# Substitutions at the interface between a nanobody and a three-helix bundle

The starting design was a 120-residue nanobody modelled against a three-helix bundle dimerization domain-containing protein from Rhodococcus.

Target sequence: MGKKKDDADSKEAAALSDIAAAIKNDFPHLTDDDVAAMIARAREDFYNRPIRDFIPLFVERRIRAQLTNQKE

Starting binder sequence: QVQLVESGGGLVQAGGSLRLSCAASGSTEGLAVMGWYRQAPGKQRELVAAIIGRGSTKYGDFVKGRFTISRGNAKNTVYLQMNSLSVEDTAVYYCAAVVFHTDIDYTVYWGQGTQVTVSS

A model of the two together, with the target as the first chain:
Amino acid sequence: MGKKKDDADSKEAAALSDIAAAIKNDFPHLTDDDVAAMIARAREDFYNRPIRDFIPLFVERRIRAQLTNQKE
Amino acid sequence: QVQLVESGGGLVQAGGSLRLSCAASGSTEGLAVMGWYRQAPGKQRELVAAIIGRGSTKYGDFVKGRFTISRGNAKNTVYLQMNSLSVEDTAVYYCAAVVFHTDIDYTVYWGQGTQVTVSS
């Protein structure tokens, strides 16, 4: 019995791919594996959050904050 | 803890314009996104427009440059200018606000919705 694939999940994945490219462009010392791991970790932080239209932007926000060493 | 007050809906002829407004009040520290979603009968709620942070914007694909979201002079107020309206734009429009409580924990608040009806 197949699971219905949500259109929102496909759009989220595509947006995260664009974000990975933008981060590598701005931080060229990071490897593809570095960026992929950062995205996966940040996306996991938003697991099961409501309204996912902005998750890619929130993931990018978290990663860029980590890369600039902003601390509370 | 956050209340959203939206206004500006109504009946309009195709090709016409409407301006929606939404103001957030209450515990708005951590407000990260304000914007608009819409829901037509039998359809899922879909993103129309949003302002993220201090000014980045995002629009639904169907908008195609016809709508503009902007910040008002009043704190935590956004406007949606809707131009070149067509029958397909008929829906209930909901203001939405995303408020962060921690780095990752957020709540989405919704207005009661305002009806936009476009007649041909």

Binder residues Val33, Tyr37, Leu47, Ala50, Ile52 and Val98 gathered around target Phe54. From the binder's CDR3 loop, Phe100 and Tyr106 lay against target Phe46 and Phe58, while Asp103 and Asp105 formed salt bridges with target Arg62 and Arg49, respectively. Numbering runs sequentially along each chain rather than by an antibody scheme.

All structures and binding effects were computed, not measured. Each variant was made from the template, the best design up to that point.

## 1. Ile52 to Val

With binder Ile52 changed to Val, the nanobody was predicted to bind about as before. The shorter CDR2 side chain still reached target Phe54 and Leu57, so the extra carbon seemed dispensable. The starting design remained the template.

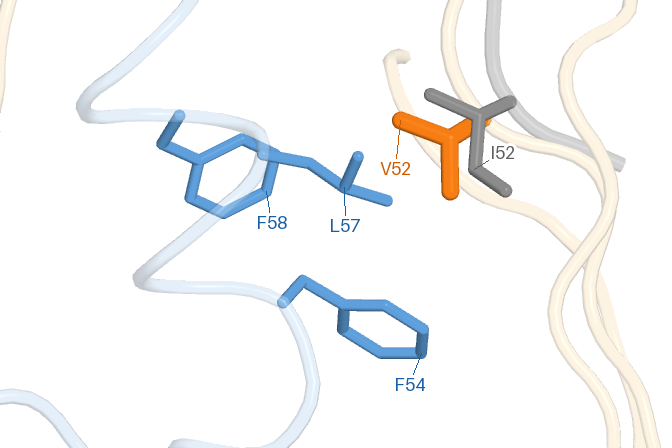
Ile52 to Val, with the old side chain gray, the new one orange, and target Phe54, Leu57 and Phe58 blue. Dashes in these pictures mark polar contacts in a single prediction; a bond that most other predictions lack is treated as absent in the text.

## 2. Val33 to Trp

Given the substitution of binder Val33 to Trp, the variant was expected to fall short of the template in binding. In CDR1, valine had rested against target Phe54 and Phe58. Tryptophan may have been too bulky there, although the variant could not be placed reliably.

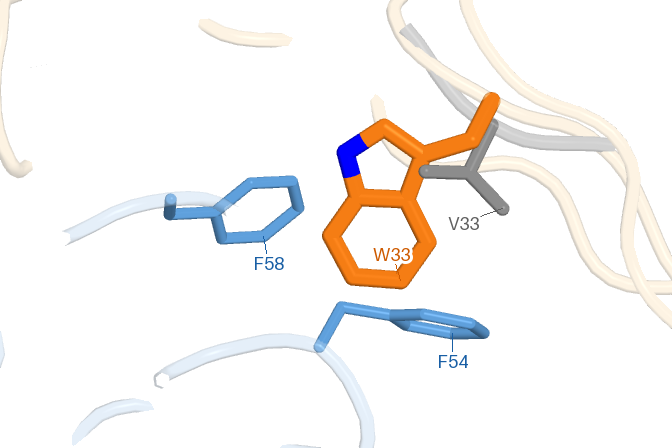
Val33 to Trp, overlaid on the template's pose beside target Phe54 and Phe58.

## 3. Ala50 to Asp and Phe100 to Tyr

The variant combining Ala50 to Asp with Phe100 to Tyr was a weaker predicted binder than the template. Binder Ala50 had touched target Phe54, and binder Phe100 had met target Phe46 and Phe58. Both substitutions added polarity to nonpolar contacts, but the new pose was uncertain and neither could be blamed alone.

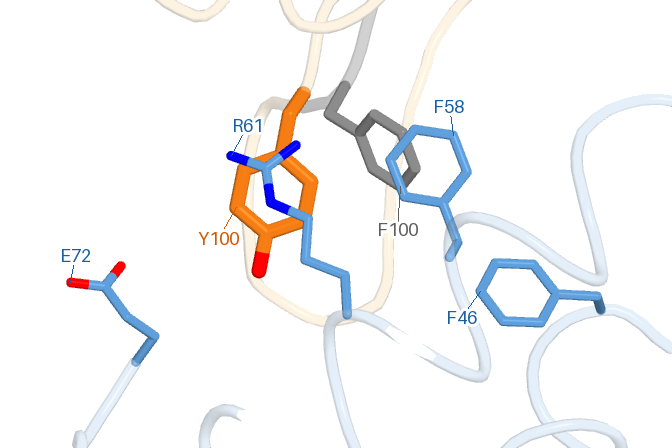
Phe100 to Tyr, with target Phe46, Phe58, Arg61 and Glu72.

## 4. Val33 to Tyr

Predicted binding deteriorated after binder Val33 was changed to Tyr. No dependable pose emerged. As with tryptophan, a large ring probably fitted poorly where valine had met target Phe54 and Phe58.

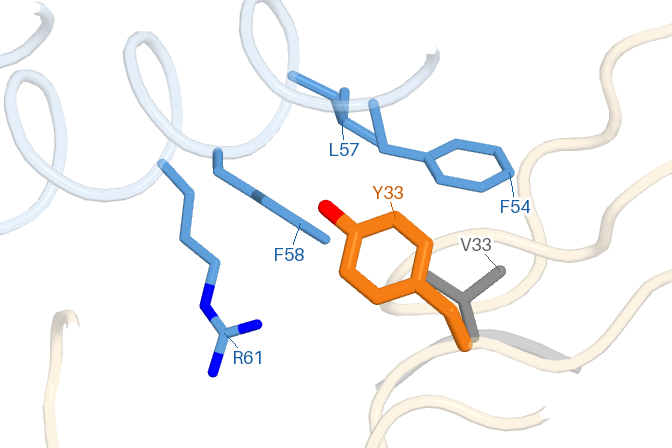
Val33 to Tyr, overlaid on the template's pose beside target Phe54, Leu57, Phe58 and Arg61.

## 5. Asp105 to Glu

With binder Asp105 changed to Glu, modelled affinity stayed about level. The longer side chain kept its charge but only grazed target Arg49, suggesting that the former salt bridge had contributed little. The template kept aspartate.

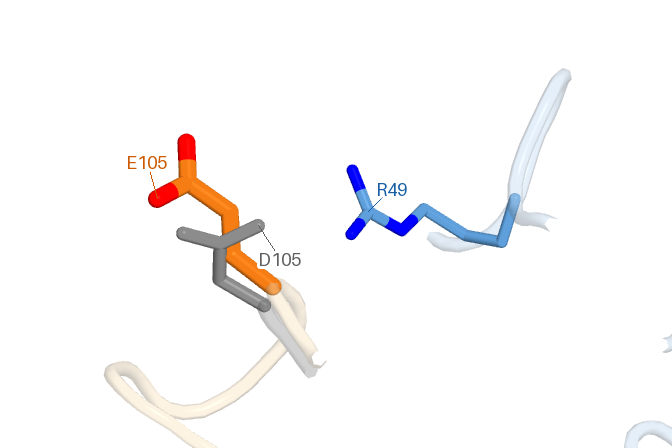
Asp105 to Glu, near target Arg49.

## 6. Ile52 to Thr

Given the change of binder Ile52 to Thr, the variant was expected to roughly equal the template in binding, and was not retained. The smaller, more polar threonine gave up target Phe54 and Leu57 and found no lasting partner, so isoleucine's contacts appeared inessential.

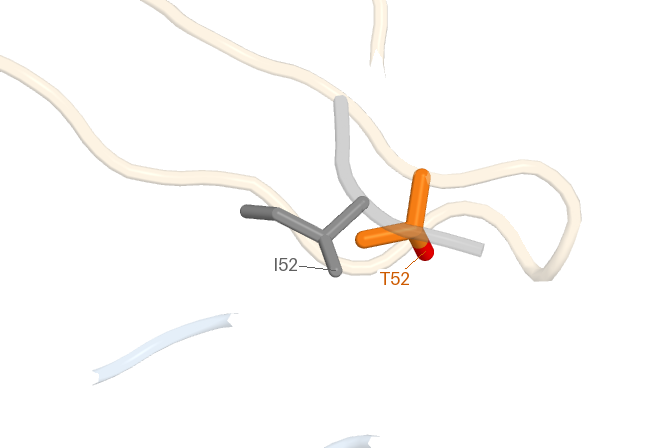
Ile52 to Thr, with the template overlaid on the new pose and no target residue near enough to draw.

## 7. Lys58 to Arg and Phe100 to Ile

Set against the template, the variant bearing Lys58 to Arg and Phe100 to Ile was a weaker predicted binder. Binder Lys58, in CDR2, had hydrogen-bonded to the backbone of target Asp53, while binder Phe100 had supplied a ring against target Phe46 and Phe58. Disturbing either interaction could have mattered, and no trustworthy pose was available to show what replaced them.

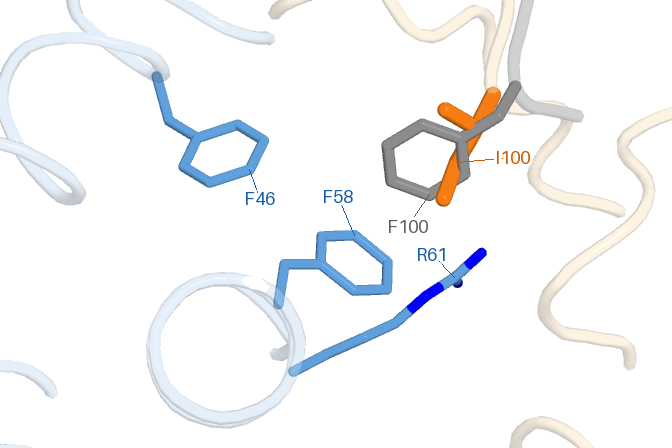
Phe100 to Ile, overlaid on the template's pose beside target Phe46, Phe58 and Arg61.

## 8. Ile52 to Ser and Asp103 to Leu

After the binder substitutions Ile52 to Ser and Asp103 to Leu, computed binding remained comparable, and the template stood. Serine only brushed target Leu57, and leucine forfeited the salt bridge to target Arg62. Elsewhere, binder Val33 gained contact with target Leu57, while binder Arg54 approached the like-charged target Arg64. Gains and losses may have cancelled.

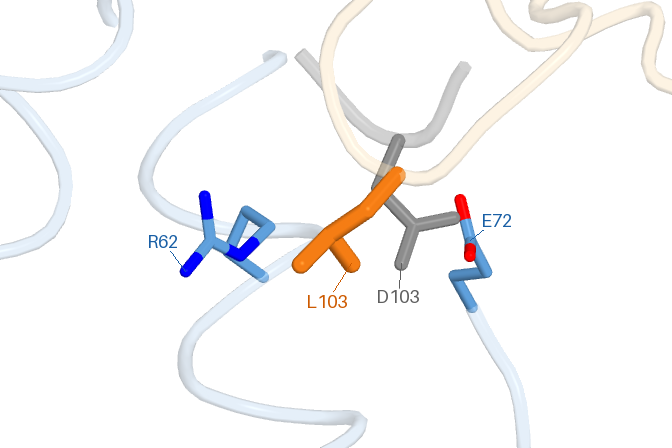
Asp103 to Leu, with target Arg62 and Glu72.

## 9. Phe100 to Leu and Ile104 to Leu

With binder Phe100 and Ile104 both changed to Leu, the nanobody was predicted to bind much as before. Both positions lost target Phe46, but Leu100 lay against target Phe58 and Arg61, and Leu104 added a backbone hydrogen bond to target Arg62. The new contacts perhaps compensated for the old. Neither substitution was kept.

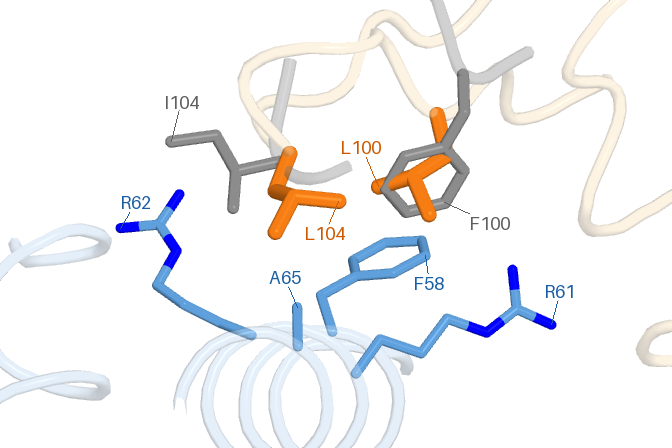
Phe100 to Leu and Ile104 to Leu, with the template overlaid on the new pose near target Phe58, Arg61, Arg62 and Ala65.

## 10. Val108 to Glu

Given the change of binder Val108 to Glu, the variant was expected to match the template in binding, and was set aside. This CDR3 glutamate preserved contact with target Ile51, reached target Pro50 and formed a salt bridge with target Arg49. Such ion pairs often barely repay the cost of displacing water, which may explain the result.

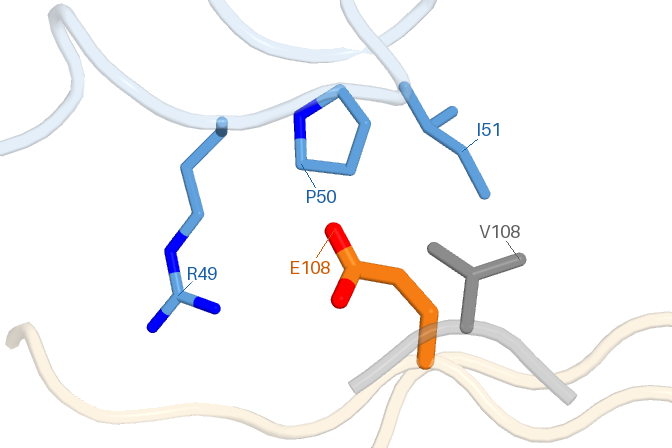
Val108 to Glu, with target Arg49, Pro50 and Ile51.

## 11. Ala32 to Asp and Lys58 to Ile

The variant pairing Ala32 to Asp with Lys58 to Ile was a stronger predicted binder and became the template. In CDR1, alanine had scarcely reached target Arg61, whereas aspartate formed a salt bridge with it. Binder Ile58 traded lysine's hydrogen bond for nonpolar contact with target Leu57.

Binder Ser56 also gained a hydrogen bond to target Glu60, although binder Asp105 lost its salt bridge. Both substitutions were chemically plausible contributors, but neither was tested alone.

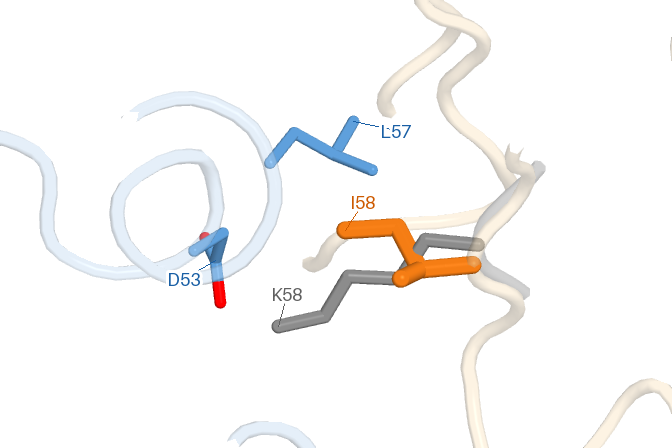
Lys58 to Ile, with the previous template overlaid on the new pose near target Asp53 and Leu57.

## 12. Ile52 to Ser

Predicted binding improved greatly after binder Ile52 was changed to Ser, and the substitution was carried forward. Isoleucine had touched target Leu57 and Arg61, whereas serine kept only Leu57. Meanwhile, binder Val33 reached target Leu57, and binder Arg54 formed a salt bridge with target Glu60.

The small side chain may have let its neighbours settle against the helix. Shrinking this residue had brought no gain in variants 1, 6 and 8, so the benefit probably depended on context, such as the presence of binder Asp32 and Ile58.

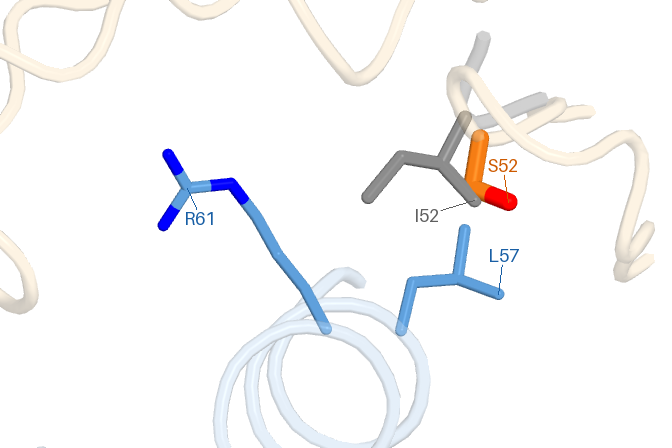
Ile52 to Ser, with target Leu57 and Arg61.

## 13. Asp103 to Pro

With binder Asp103 changed to Pro, the nanobody was predicted to bind more avidly, and it became the template. Aspartate had made a backbone hydrogen bond to target Arg61 and a salt bridge with target Arg62; proline only skimmed these residues and target Phe46. Binder Tyr106 regained contact with target Arg49, but the contacts did not readily explain the gain. Proline may have stiffened CDR3 in a suitable shape.

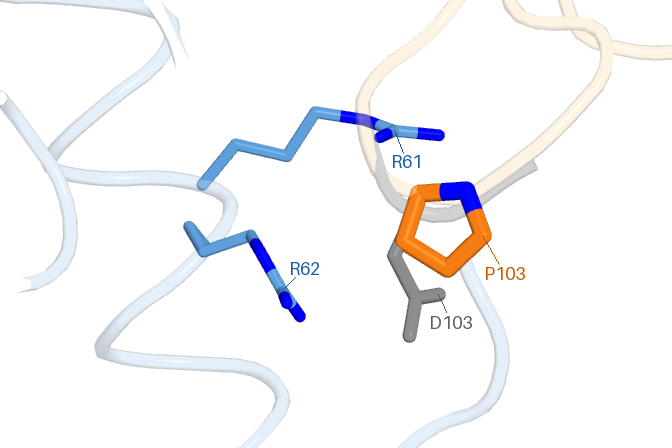
Asp103 to Pro, with target Arg61 and Arg62.

## 14. Val33 to Met

Given the change of binder Val33 to Met, the variant was expected to bind less well than the template. Valine had touched target Phe54, Leu57 and Phe58. Methionine retained only Phe54, and binder Ala50 lost its contact with that ring. Even a flexible side chain seemed too large here.

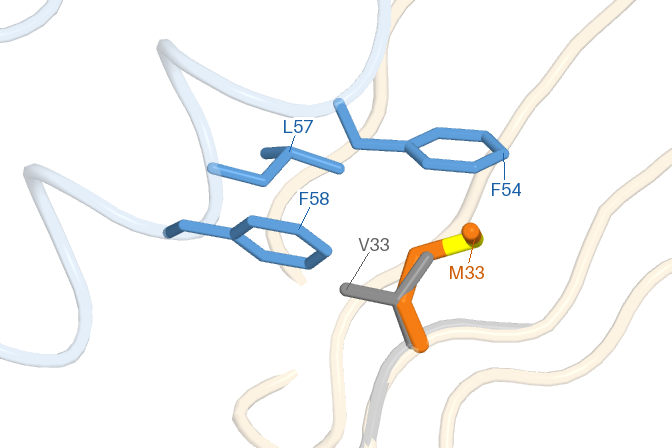
Val33 to Met, with target Phe54, Leu57 and Phe58.

## 15. Asp32 to Trp and Ser52 to Tyr

Compared with the template, the variant carrying Asp32 to Trp and Ser52 to Tyr was modelled as a weaker binder. Tryptophan spread over target Leu57, Phe58 and Arg61, and tyrosine still met target Leu57. However, the salt bridges from binder Asp32 to target Arg61 and from binder Arg54 to target Glu60 disappeared. The added bulk apparently did not make up for them, though the two substitutions could not be judged separately.

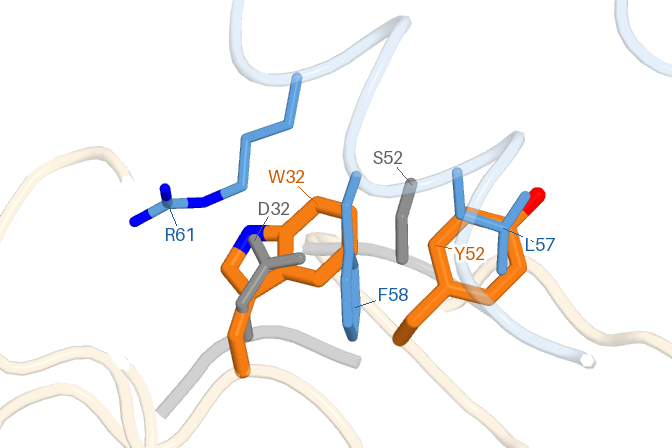
Asp32 to Trp and Ser52 to Tyr, with target Leu57, Phe58 and Arg61.

## 16. Tyr106 to Val

Computed binding remained comparable after binder Tyr106 was changed to Val, and the template was unchanged. Valine kept target Phe58 but lost target Phe46 and Arg49. In possible compensation, binder Asp105 recovered its salt bridge with target Arg49, and binder Val108 reached target Phe54.

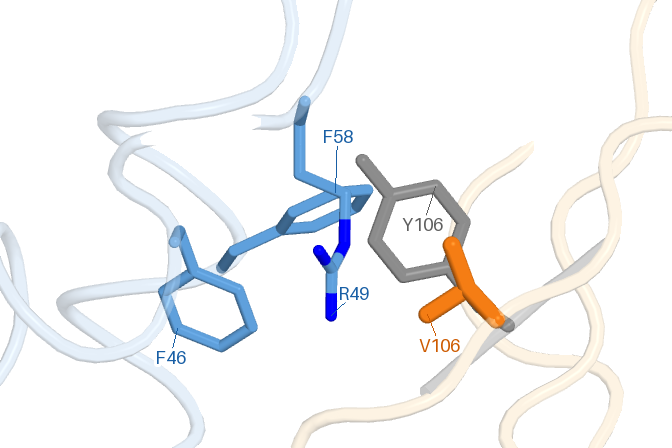
Tyr106 to Val, with target Phe46, Arg49 and Phe58.

## The final design and what the predictions favored

Variant 13 was the best overall, with a confidently modelled interface and far better predicted binding than the start. It carried Ala32 to Asp, Ile52 to Ser, Lys58 to Ile and Asp103 to Pro.

Final binder sequence: QVQLVESGGGLVQAGGSLRLSCAASGSTEGLDVMGWYRQAPGKQRELVAAISGRGSTIYGDFVKGRFTISRGNAKNTVYLQMNSLSVEDTAVYYCAAVVFHTPIDYTVYWGQGTQVTVSS

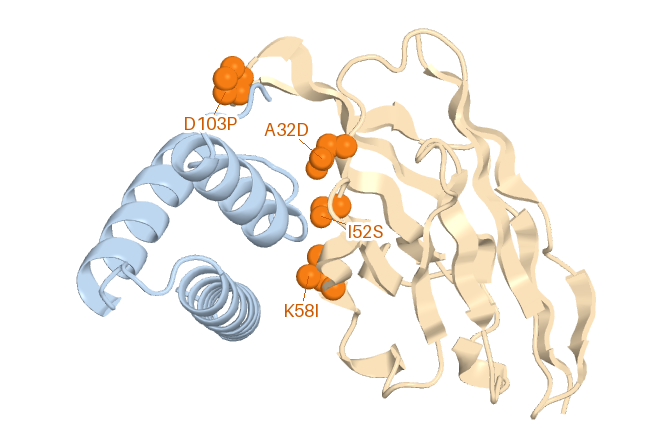
The final complex, with the target pale blue, the binder pale orange and the side chains that differ from the start as orange spheres.

The predictions favored a closely fitted nonpolar core over target Phe46, Phe54, Leu57 and Phe58. Compact valine suited binder position 33, where Trp, Tyr and Met all fared worse. Binder position 100 accepted Phe or, alongside Leu104, Leu; Tyr and Ile appeared there only in losing pairs, as did Asp at position 50. Binder Tyr37 and Val98 also contacted this core but were never varied.

Around the core, the predictions favored binder Asp32 opposite target Arg61 together with a hydrophobic Ile58 against target Leu57. In that setting they preferred a small serine at binder position 52, with Arg54 paired to target Glu60, and proline at position 103. The substitutions tried at binder positions 105, 106 and 108 made little difference. The changes to avoid were chiefly extra bulk at position 33 and large aromatic rings placed together at positions 32 and 52.